# Design review: an antibody Fv against RraB

The target is the ribonuclease E inhibitor RraB from *Rheinheimera baltica*.

Target sequence: QYGSGCETNPRTRRSAPRGESLCLCSLMISSKIDRLANSGIDISGFHELEFEFYVVGKAKLPSLAAEFYHPDNSMRVSTQKHPNGFGYSFRLRIDGILQEKDIAKTLVWLNNVANEHSVILENWRVVQKT

Starting Fv, with heavy (HC) and light (LC) chains each numbered sequentially: VH: EVQLVESGGGLVQPGGSLRLSCAASGFILKFYSIHWVRQAPGKGLEWVASIRSIFGETSYADSVKGRFTISADTSKNTAYLQMNSLRAEDTAVYYCARHPQPLLRSEDSSGLDYWGQGTLVTVSS VL: DIQMTQSPSSLSASVGDRVTITCRASQSISNYLAWYQQKPGSAPSLLIYSASTLQSGVPSRFSGSRSGTDFTLTISSLQPEDFATYYCQQDDDDSPWTFGQGTKVEIK

The predicted pose of the binder on its target:
């Protein structure tokens, strides 16, 4: 199963002077933002973003949640059974302005957290108001 | 209660080294950036360096690049400033201060909301 | 790098005076500007962030404003405890942070 997050791949990594691996997530970020703009969403405004992890093994949920503890409630987590009938959907919501560089850094960090906990960062989206 | 406590200052000869510590309490350092700001005697404030632990990002003023290294140990809730090849013009009180580190850009900046008491570094022969 | 030009470098004023300090950025920094107060022998303290928002606990006689790249700190009625040095600072995370050179407010 492929990961939906940003991941460094040793085969795509440049020499040491560059310091960064190429990340496919930045291409997905730009296209997602473009689709939102084309649909009439004000992408310059303040938004709620949701990052979704796929978790197999209920015992992983508390340790994953601990990564996002912040006393000011700026990172909000929830879990539910996954729609495919197997495992759990763990969702993280944070607020901010849609800037590609900040989303890309966040995806790299979240993918590293996913790897540390043996879960999969599946997707992210802008939560749209109804 | 939010506190930042600097330590490690002292008298050192030109070309020497010192390591400053910034011990944080009352907040989780991982979710903030830590900044070092110095003030030479009778002079204004000069930003020196910063670290954003979540992203592993560091930044330095041109005056200290290649000589100073900022780091953090999140398990000890402490940031450090390693100062090498010290010069007379590095003589100053060194403050550490915190800045919120939002994962996504906010419309508001918070400034450096909490500062330590400062630690004096004197570089003289 | 972004240069912050602060003026005046010093001023003398009496208790009750309206005091205005200005800070000009060499390029656009949006609202990413903070003001600090520093009393002798102490660390700086945050007065205003995001150009115009008062930090918790700061008296309402302090205010900040922005016009383009020009930023202003105003003390509407100077009090004895306000004699200090004031610094502006840009905190846009895309560049190294920079402080203005400071404004010393002295008793006349």
């Amino acid at each position: 199963q492929y990961g939906s997050g940003c991941e460094t791949n040793p085969r795509t990594r440049r020499s040491a002077p560059r310091g960064e691996s190429l990340c496919l997530c930045s291409l997905m970020i730009s296209s997602k933002i473009d689709r939102l703009a084309n649909s009439g969403i004000d992408i310059s405004g303040f938004h709620e973003l949701e990052f979704e992890f796929y978790v197999v093994g209920k015992a992983k949920l508390p340790s994953l949640a601990a990564e996002f503890y912040h006393p000011d409630n700026s990172m909000r987590v929830s879990t539910q059974k996954h729609p495919n009938g197997f495992g759990y959907s763990f969702r993280l919501r944070i607020d901010g302005i849609l800037q590609e560089k900040d989303i890309a850094k966040t995806l790299v960090w979240l993918n590293n957290v996913a790897n540390e906990h043996s879960v999969i960062l599946e997707n992210w989206r802008v939560v749209q108001k109804t | 209660e939010v506190q930042l406590v600097e330590s490690g200052g002292g008298l050192v000869q030109p070309g020497g080294s010192l390591r400053l510590s910034c011990a944080a309490s009352g907040f989780i350092l991982k979710f903030y950036s830590i900044h070092w700001v110095r003030q030479a005697p009778g002079k204004g404030l000069e930003w020196v360096a910063s670290i954003r632990s979540i992203f592993g990002e560091t930044s330095y003023a041109d005056s200290v690049k290649g000589r100073f290294t900022i780091s953090a140990d999140t398990s000890k809730n402490t940031a450090y400033l390693q100062m090498n090849s010290l010069r007379a013009e590095d003589t100053a009180v060194y403050y550490c201060a915190r800045h919120p580190q939002p994962l996504l850009r906010s419309e508001d900046s918070s400034g450096l909301d909490y500062w330590g008491q400062g630690t004096l570094v004197t570089v003289s022969s | 790098d972004i240069q912050m030009t602060q003026s005046p470098s010093s001023l003398s004023a009496s208790v009750g005076d309206r005091v205005t300090i200005t800070c000009r950025a060499s390029q656009s920094i949006s609202n990413y500007l903070a003001w600090y107060q520093q009393k002798p022998g102490s660390a700086p303290s945050l007065l205003i962030y995001s150009a115009s928002t008062l930090q918790s606990g700061v008296p309402s006689r302090f205010s900040g404003s922005r016009s383009g790249t020009d930023f202003t700190l105003t003390i509407s009625s100077l009090q004895p405890e306000d004699f200090a040095t004031y610094y502006c600072q840009q905190d846009d995370d895309d560049s190294p942070w920079t402080f203005g050179q400071g404004t010393k407010v002295e008793i006349k």

The structures and binding effects described here may be plausible, but all are computed and none is measured.

## Trial 1: HC I54L

HC I54L alters a CDR-H2 residue that rests against W109 on a target helix. The predicted effect on binding is strongly negative, and the starting design remains the current lead.

The variant cannot be placed reliably, so there are no new contacts to inspect. Leucine is as large and hydrophobic as isoleucine, which suggests that shape matters here, perhaps isoleucine's branch at the beta carbon, next to the backbone.

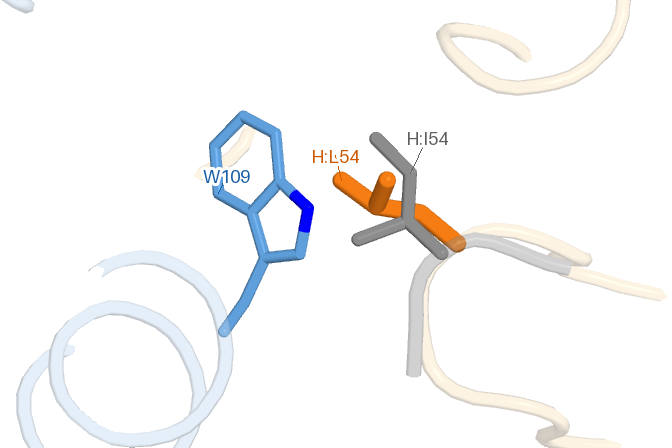
HC I54L beside target W109, with the old side chain in gray, the new one in orange and the target residue in blue. Only one of the repeated predictions is pictured each time, with dashes for its possible hydrogen bonds; the text counts only contacts that most of the models share.

## Trial 2: HC E107Y + LC D94Q

HC E107 in CDR-H3 lies against target I97, and LC D94 in CDR-L3 forms a salt bridge with target K101. Predicted binding for the HC E107Y + LC D94Q variant is stronger than for the starting design, so it becomes the current lead.

HC Y107 still covers target I97 and adds a hydrogen bond to the backbone of target S44. LC Q94 gives up the salt bridge and only grazes target Q99 and K101. An aromatic ring with a polar tip plausibly suits these target loops, though neither mutation is tested alone.

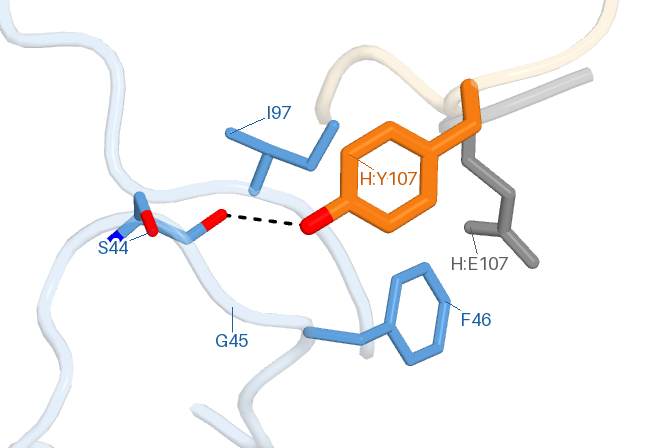
HC E107Y with target S44, G45, F46 and I97.

## Trial 3: HC K30N + HC F55D

HC K30 in CDR-H1 makes a salt bridge to target E67 and a hydrogen bond to its backbone. HC F55 in CDR-H2 lies across target K105, T106 and W109. One would expect the HC K30N + HC F55D variant to bind far more weakly than the current lead, and it is dropped.

No dependable binding pose emerges. Asparagine cannot form the salt bridge, and aspartate puts a charge where a ring covered the helix, so either mutation could be responsible.

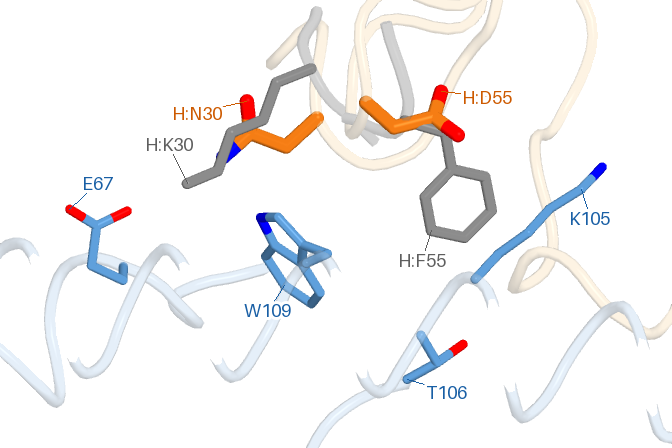
HC K30N + HC F55D, overlaid on the earlier pose, with target E67, K105, T106 and W109.

## Trial 4: HC E57Y + HC L104R

HC E57 in CDR-H2 lies against target K105 and pairs with its charge. HC L104 in CDR-H3 nestles among target L49, I94, D95, G96, D102 and I103. HC E57Y + HC L104R is instructive because it is predicted to impair binding severely. The current lead stays.

The model finds no convincing arrangement for this complex. Arginine probably fits poorly in a largely hydrophobic pocket, but losing the salt bridge may also contribute.

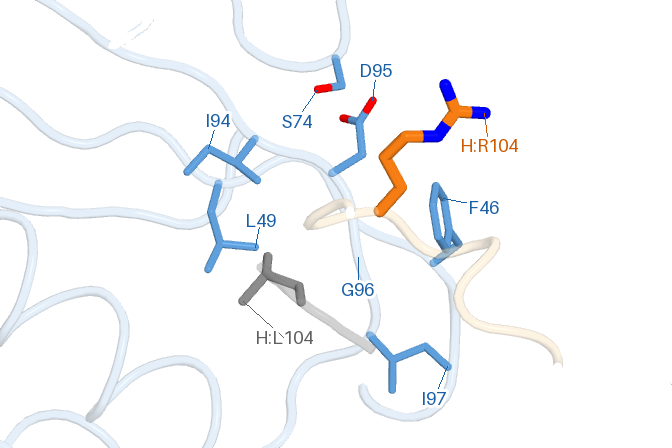
HC L104R with nearby target residues, including F46, L49, I94 and I97.

## Trial 5: HC S106N + HC Y107H

In CDR-H3, HC S106 only brushes target F46 and I97, while HC Y107 contacts target I97 and bonds to the backbone of target S44. Our model estimates that HC S106N + HC Y107H leaves binding about the same, and neither mutation is kept.

HC N106 remains a marginal contact, and HC H107 stays against target I97 without the hydrogen bond. Elsewhere, HC F31 gains contact with target W109, while HC L103 loses target I94 and HC R105 loses target Q99. The bond to target S44 appears dispensable, at least in this combination.

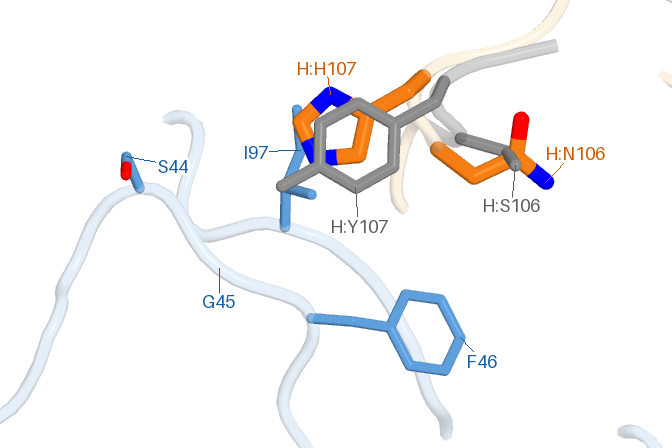
HC S106N + HC Y107H with target S44, G45, F46 and I97.

## Trial 6: HC R105Y + HC Y107I

HC R105 in CDR-H3 touches target Q99 and uses its backbone to hydrogen-bond with target I97 and D102. HC Y107 engages target S44 and I97. The computed effect of HC R105Y + HC Y107I on binding is strongly negative, so the current lead is unchanged.

The variant's position on the target is uncertain. Backbone bonds could in principle survive a side-chain swap, so the new residues may disturb the loop's shape, but the contacts do not settle this.

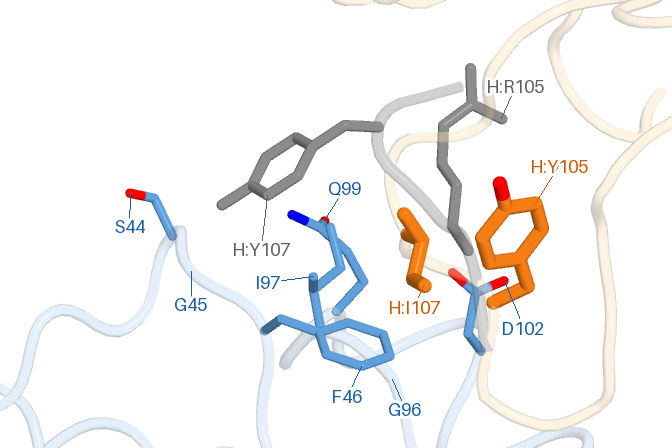
HC R105Y + HC Y107I with target residues including S44, F46, I97, Q99 and D102.

## Trial 7: HC I28V

HC I28V shortens a CDR-H1 side chain that leans on Y69 in a target loop. Modelled binding strength for the variant seems level with the current lead, which keeps its isoleucine.

HC V28 makes no consistent contact with the target. This position's contact with target Y69 therefore probably contributes little.

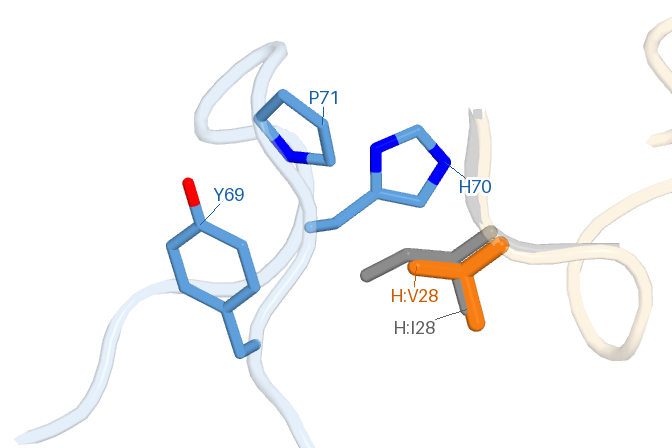
HC I28V with target Y69, H70 and P71.

## Trial 8: HC K30R + HC L104I

HC K30 pairs with target E67, and HC L104 occupies the pocket lined by target L49, I94 and I103. The HC K30R + HC L104I variant is expected to bind much more weakly than the current lead and is not carried forward.

No trustworthy pose is available, even though both mutations preserve chemical class. Geometry is the likely issue: arginine's broader head or isoleucine's different branching may not fit.

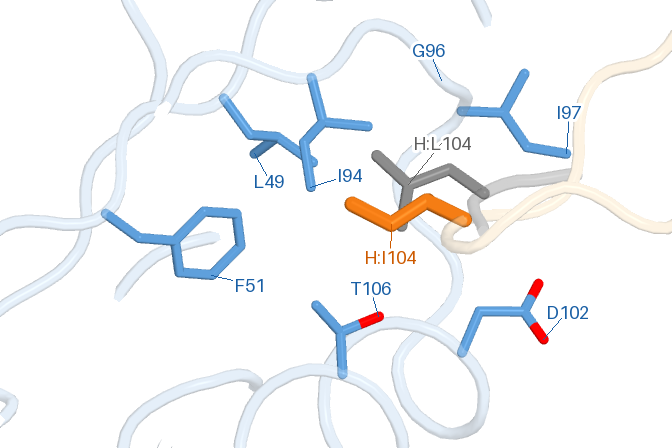
HC L104I with target residues including L49, F51, I94 and I97.

## Trial 9: HC I28L

HC I28L rearranges the side chain next to target Y69 without changing its size. It is worth noting because it is predicted to impair binding, so the current lead stands.

HC L28 still touches target Y69, and contacts alone do not explain the loss. Since valine is tolerated and leucine is less so, beta branching may help to hold CDR-H1 in shape.

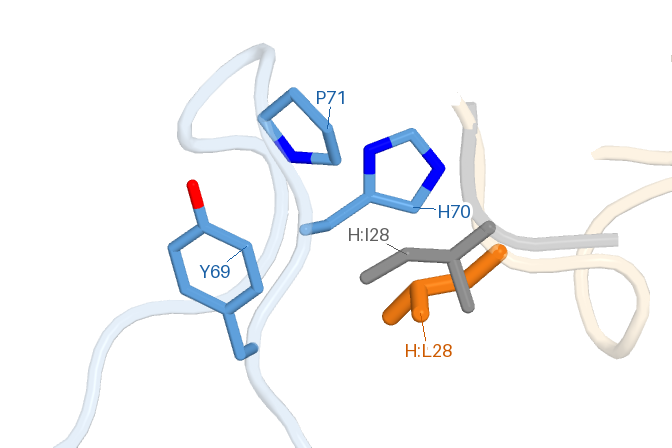
HC I28L with target Y69, H70 and P71.

## Trial 10: HC F31W + HC L103I

HC F31 in CDR-H1 sits against target F68, Y69, H70 and M75. HC L103 in CDR-H3 meets target M75, I94 and W109. Our model estimates that HC F31W + HC L103I boosts binding, making this variant the current lead.

HC W31 keeps the old contacts, reaches target W109 and hydrogen-bonds to the backbone of target Y69. HC I103 retains target M75 and W109 but leaves I94. Next door, HC L104 trades target D95 and G96 for F51 and T106, and takes over from HC R105 the backbone bond to target I97. Tryptophan's larger ring and NH donor offer a plausible explanation, although the two mutations cannot be separated here.

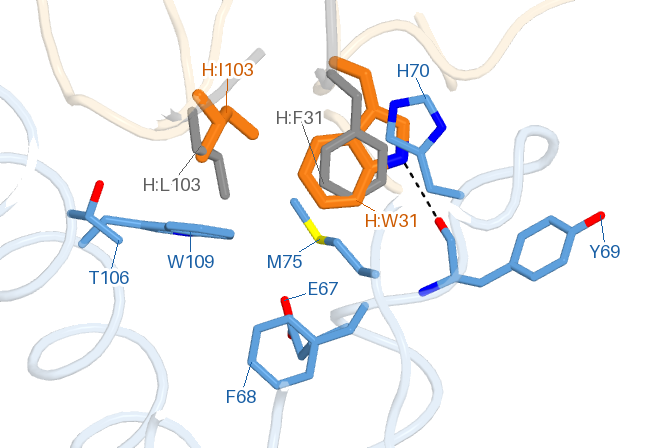
HC F31W + HC L103I with target residues including F68, Y69, H70, M75 and W109.

## Trial 11: HC I54T

HC I54T puts a smaller, more polar residue in place of the isoleucine touching target W109. Its predicted effect on binding is roughly neutral, and it is not adopted.

HC T54 maintains that contact. HC E57 settles against target K105, HC I103 exchanges target M75 for I94 and T106, and HC L104 loses target F51 and its bond to target I97. Threonine shares the beta branch that leucine lacks, supporting the idea that shape outweighs hydrophobicity at HC 54.

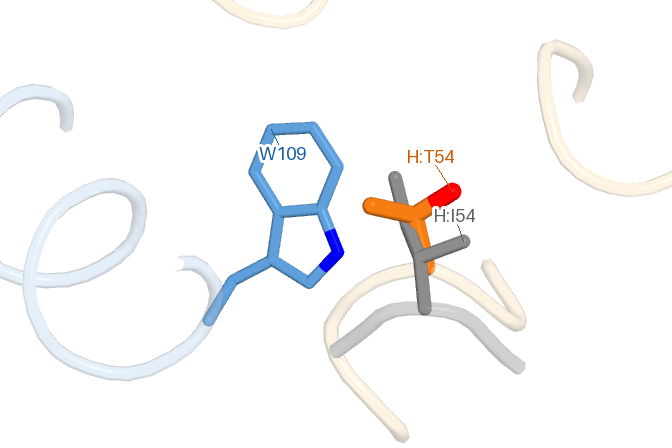
HC I54T beside target W109.

## Trial 12: HC E57Y + HC R105M

In the current lead, HC E57 forms a salt bridge with target K105, and HC R105 rests on target F46. Computed binding strength for the HC E57Y + HC R105M variant is far lower than for the current lead, so both mutations are discarded.

The model cannot position this variant with confidence. The missing charge pair or a disturbed CDR-H3 could account for the loss. Both positions also feature in earlier unfavorable pairs, which leaves the cause open.

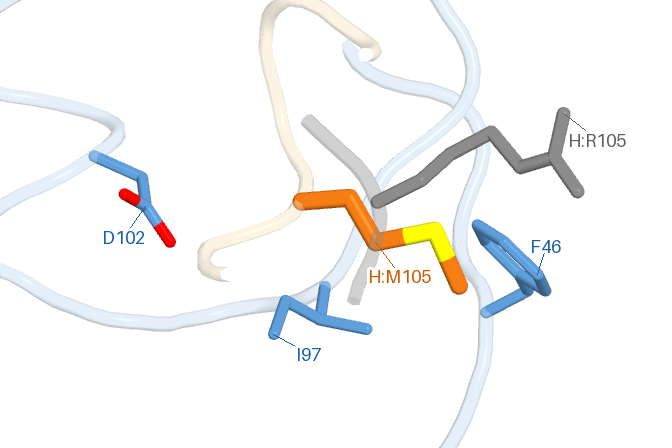
HC R105M with target F46, I97 and D102.

## Trial 13: HC W31K + HC L104Y

HC W31 spans target F68, Y69, H70, M75 and W109, while HC L104 fills the pocket around target L49, F51 and I94. One would expect the HC W31K + HC L104Y variant to bind far less tightly than the current lead, which is retained.

There is no reliable complex to examine. Lysine removes a broad aromatic surface, and tyrosine may be too bulky for the pocket, so either could undermine the interface.

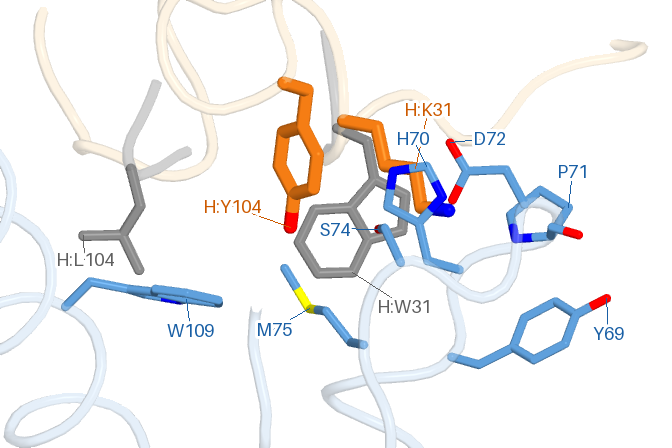
HC W31K + HC L104Y, overlaid on the earlier pose, with target residues including Y69, H70, M75 and W109.

## Trial 14: HC S106Q

HC S106Q lengthens a side chain that only skims target I97. It is worth a look because it is predicted to improve binding, and the variant becomes the current lead.

HC Q106 lies against target F46 and hydrogen-bonds to the backbone of target D95. Glutamine probably reaches what the shorter serine and asparagine cannot, though asparagine is tested only in a pair on an earlier lead. The shifts at HC E57, I103 and L104 match those in neutral trial 11, so the glutamine's own contacts are the likelier cause.

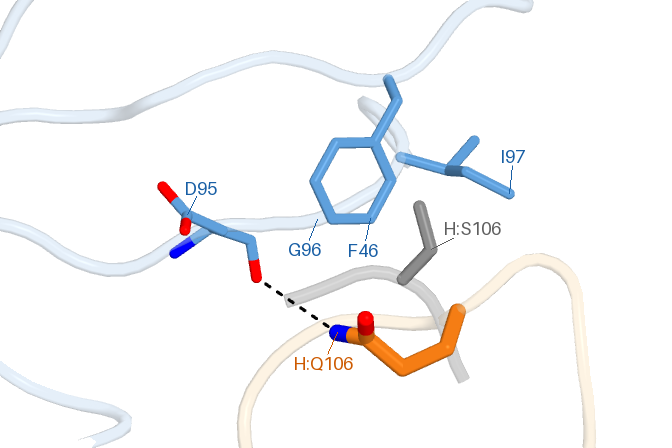
HC S106Q with target F46, D95, G96 and I97, the previous binder being overlaid on the new pose.

## The resulting design

The best design comes from trial 14 and carries HC F31W + HC L103I + HC S106Q + HC E107Y + LC D94Q. It is predicted to bind far better than the starting Fv, with a confidently modelled interface.

Final sequence: VH: EVQLVESGGGLVQPGGSLRLSCAASGFILKWYSIHWVRQAPGKGLEWVASIRSIFGETSYADSVKGRFTISADTSKNTAYLQMNSLRAEDTAVYYCARHPQPILRQYDSSGLDYWGQGTLVTVSS VL: DIQMTQSPSSLSASVGDRVTITCRASQSISNYLAWYQQKPGSAPSLLIYSASTLQSGVPSRFSGSRSGTDFTLTISSLQPEDFATYYCQQDDDQSPWTFGQGTKVEIK

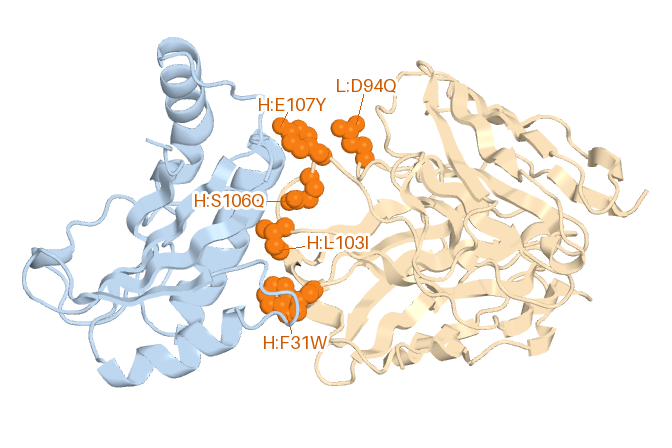
The final complex, with the target in pale blue, the binder in pale orange and side chains that differ from the start as orange spheres.

## What RraB wants from a binder

The predictions favor an interface carried by the heavy chain, and the light-chain salt bridge to target K101 appears expendable. In CDR-H1, they favor a large aromatic with a hydrogen-bond donor at HC 31 and lysine at HC 30 opposite target E67. Along the target helix bearing K105 and W109, the favored set is a beta-branched residue at HC 54, an aromatic at HC 55 and an acid at HC 57.

In CDR-H3, the predictions favor hydrophobic HC I103 and L104 around target I94, with arginine kept at HC 105. Glutamine at HC 106 and tyrosine at HC 107 both cover target F46 while bonding to the target backbone.

The clearest thing to avoid is leucine at HC 54 or, less severely, HC 28. Every variant that replaces HC K30, F55, E57, L104 or R105, or puts lysine at HC 31, is also predicted to bind far worse. Those mutations all come in pairs, so they argue for caution without proving any one residue essential.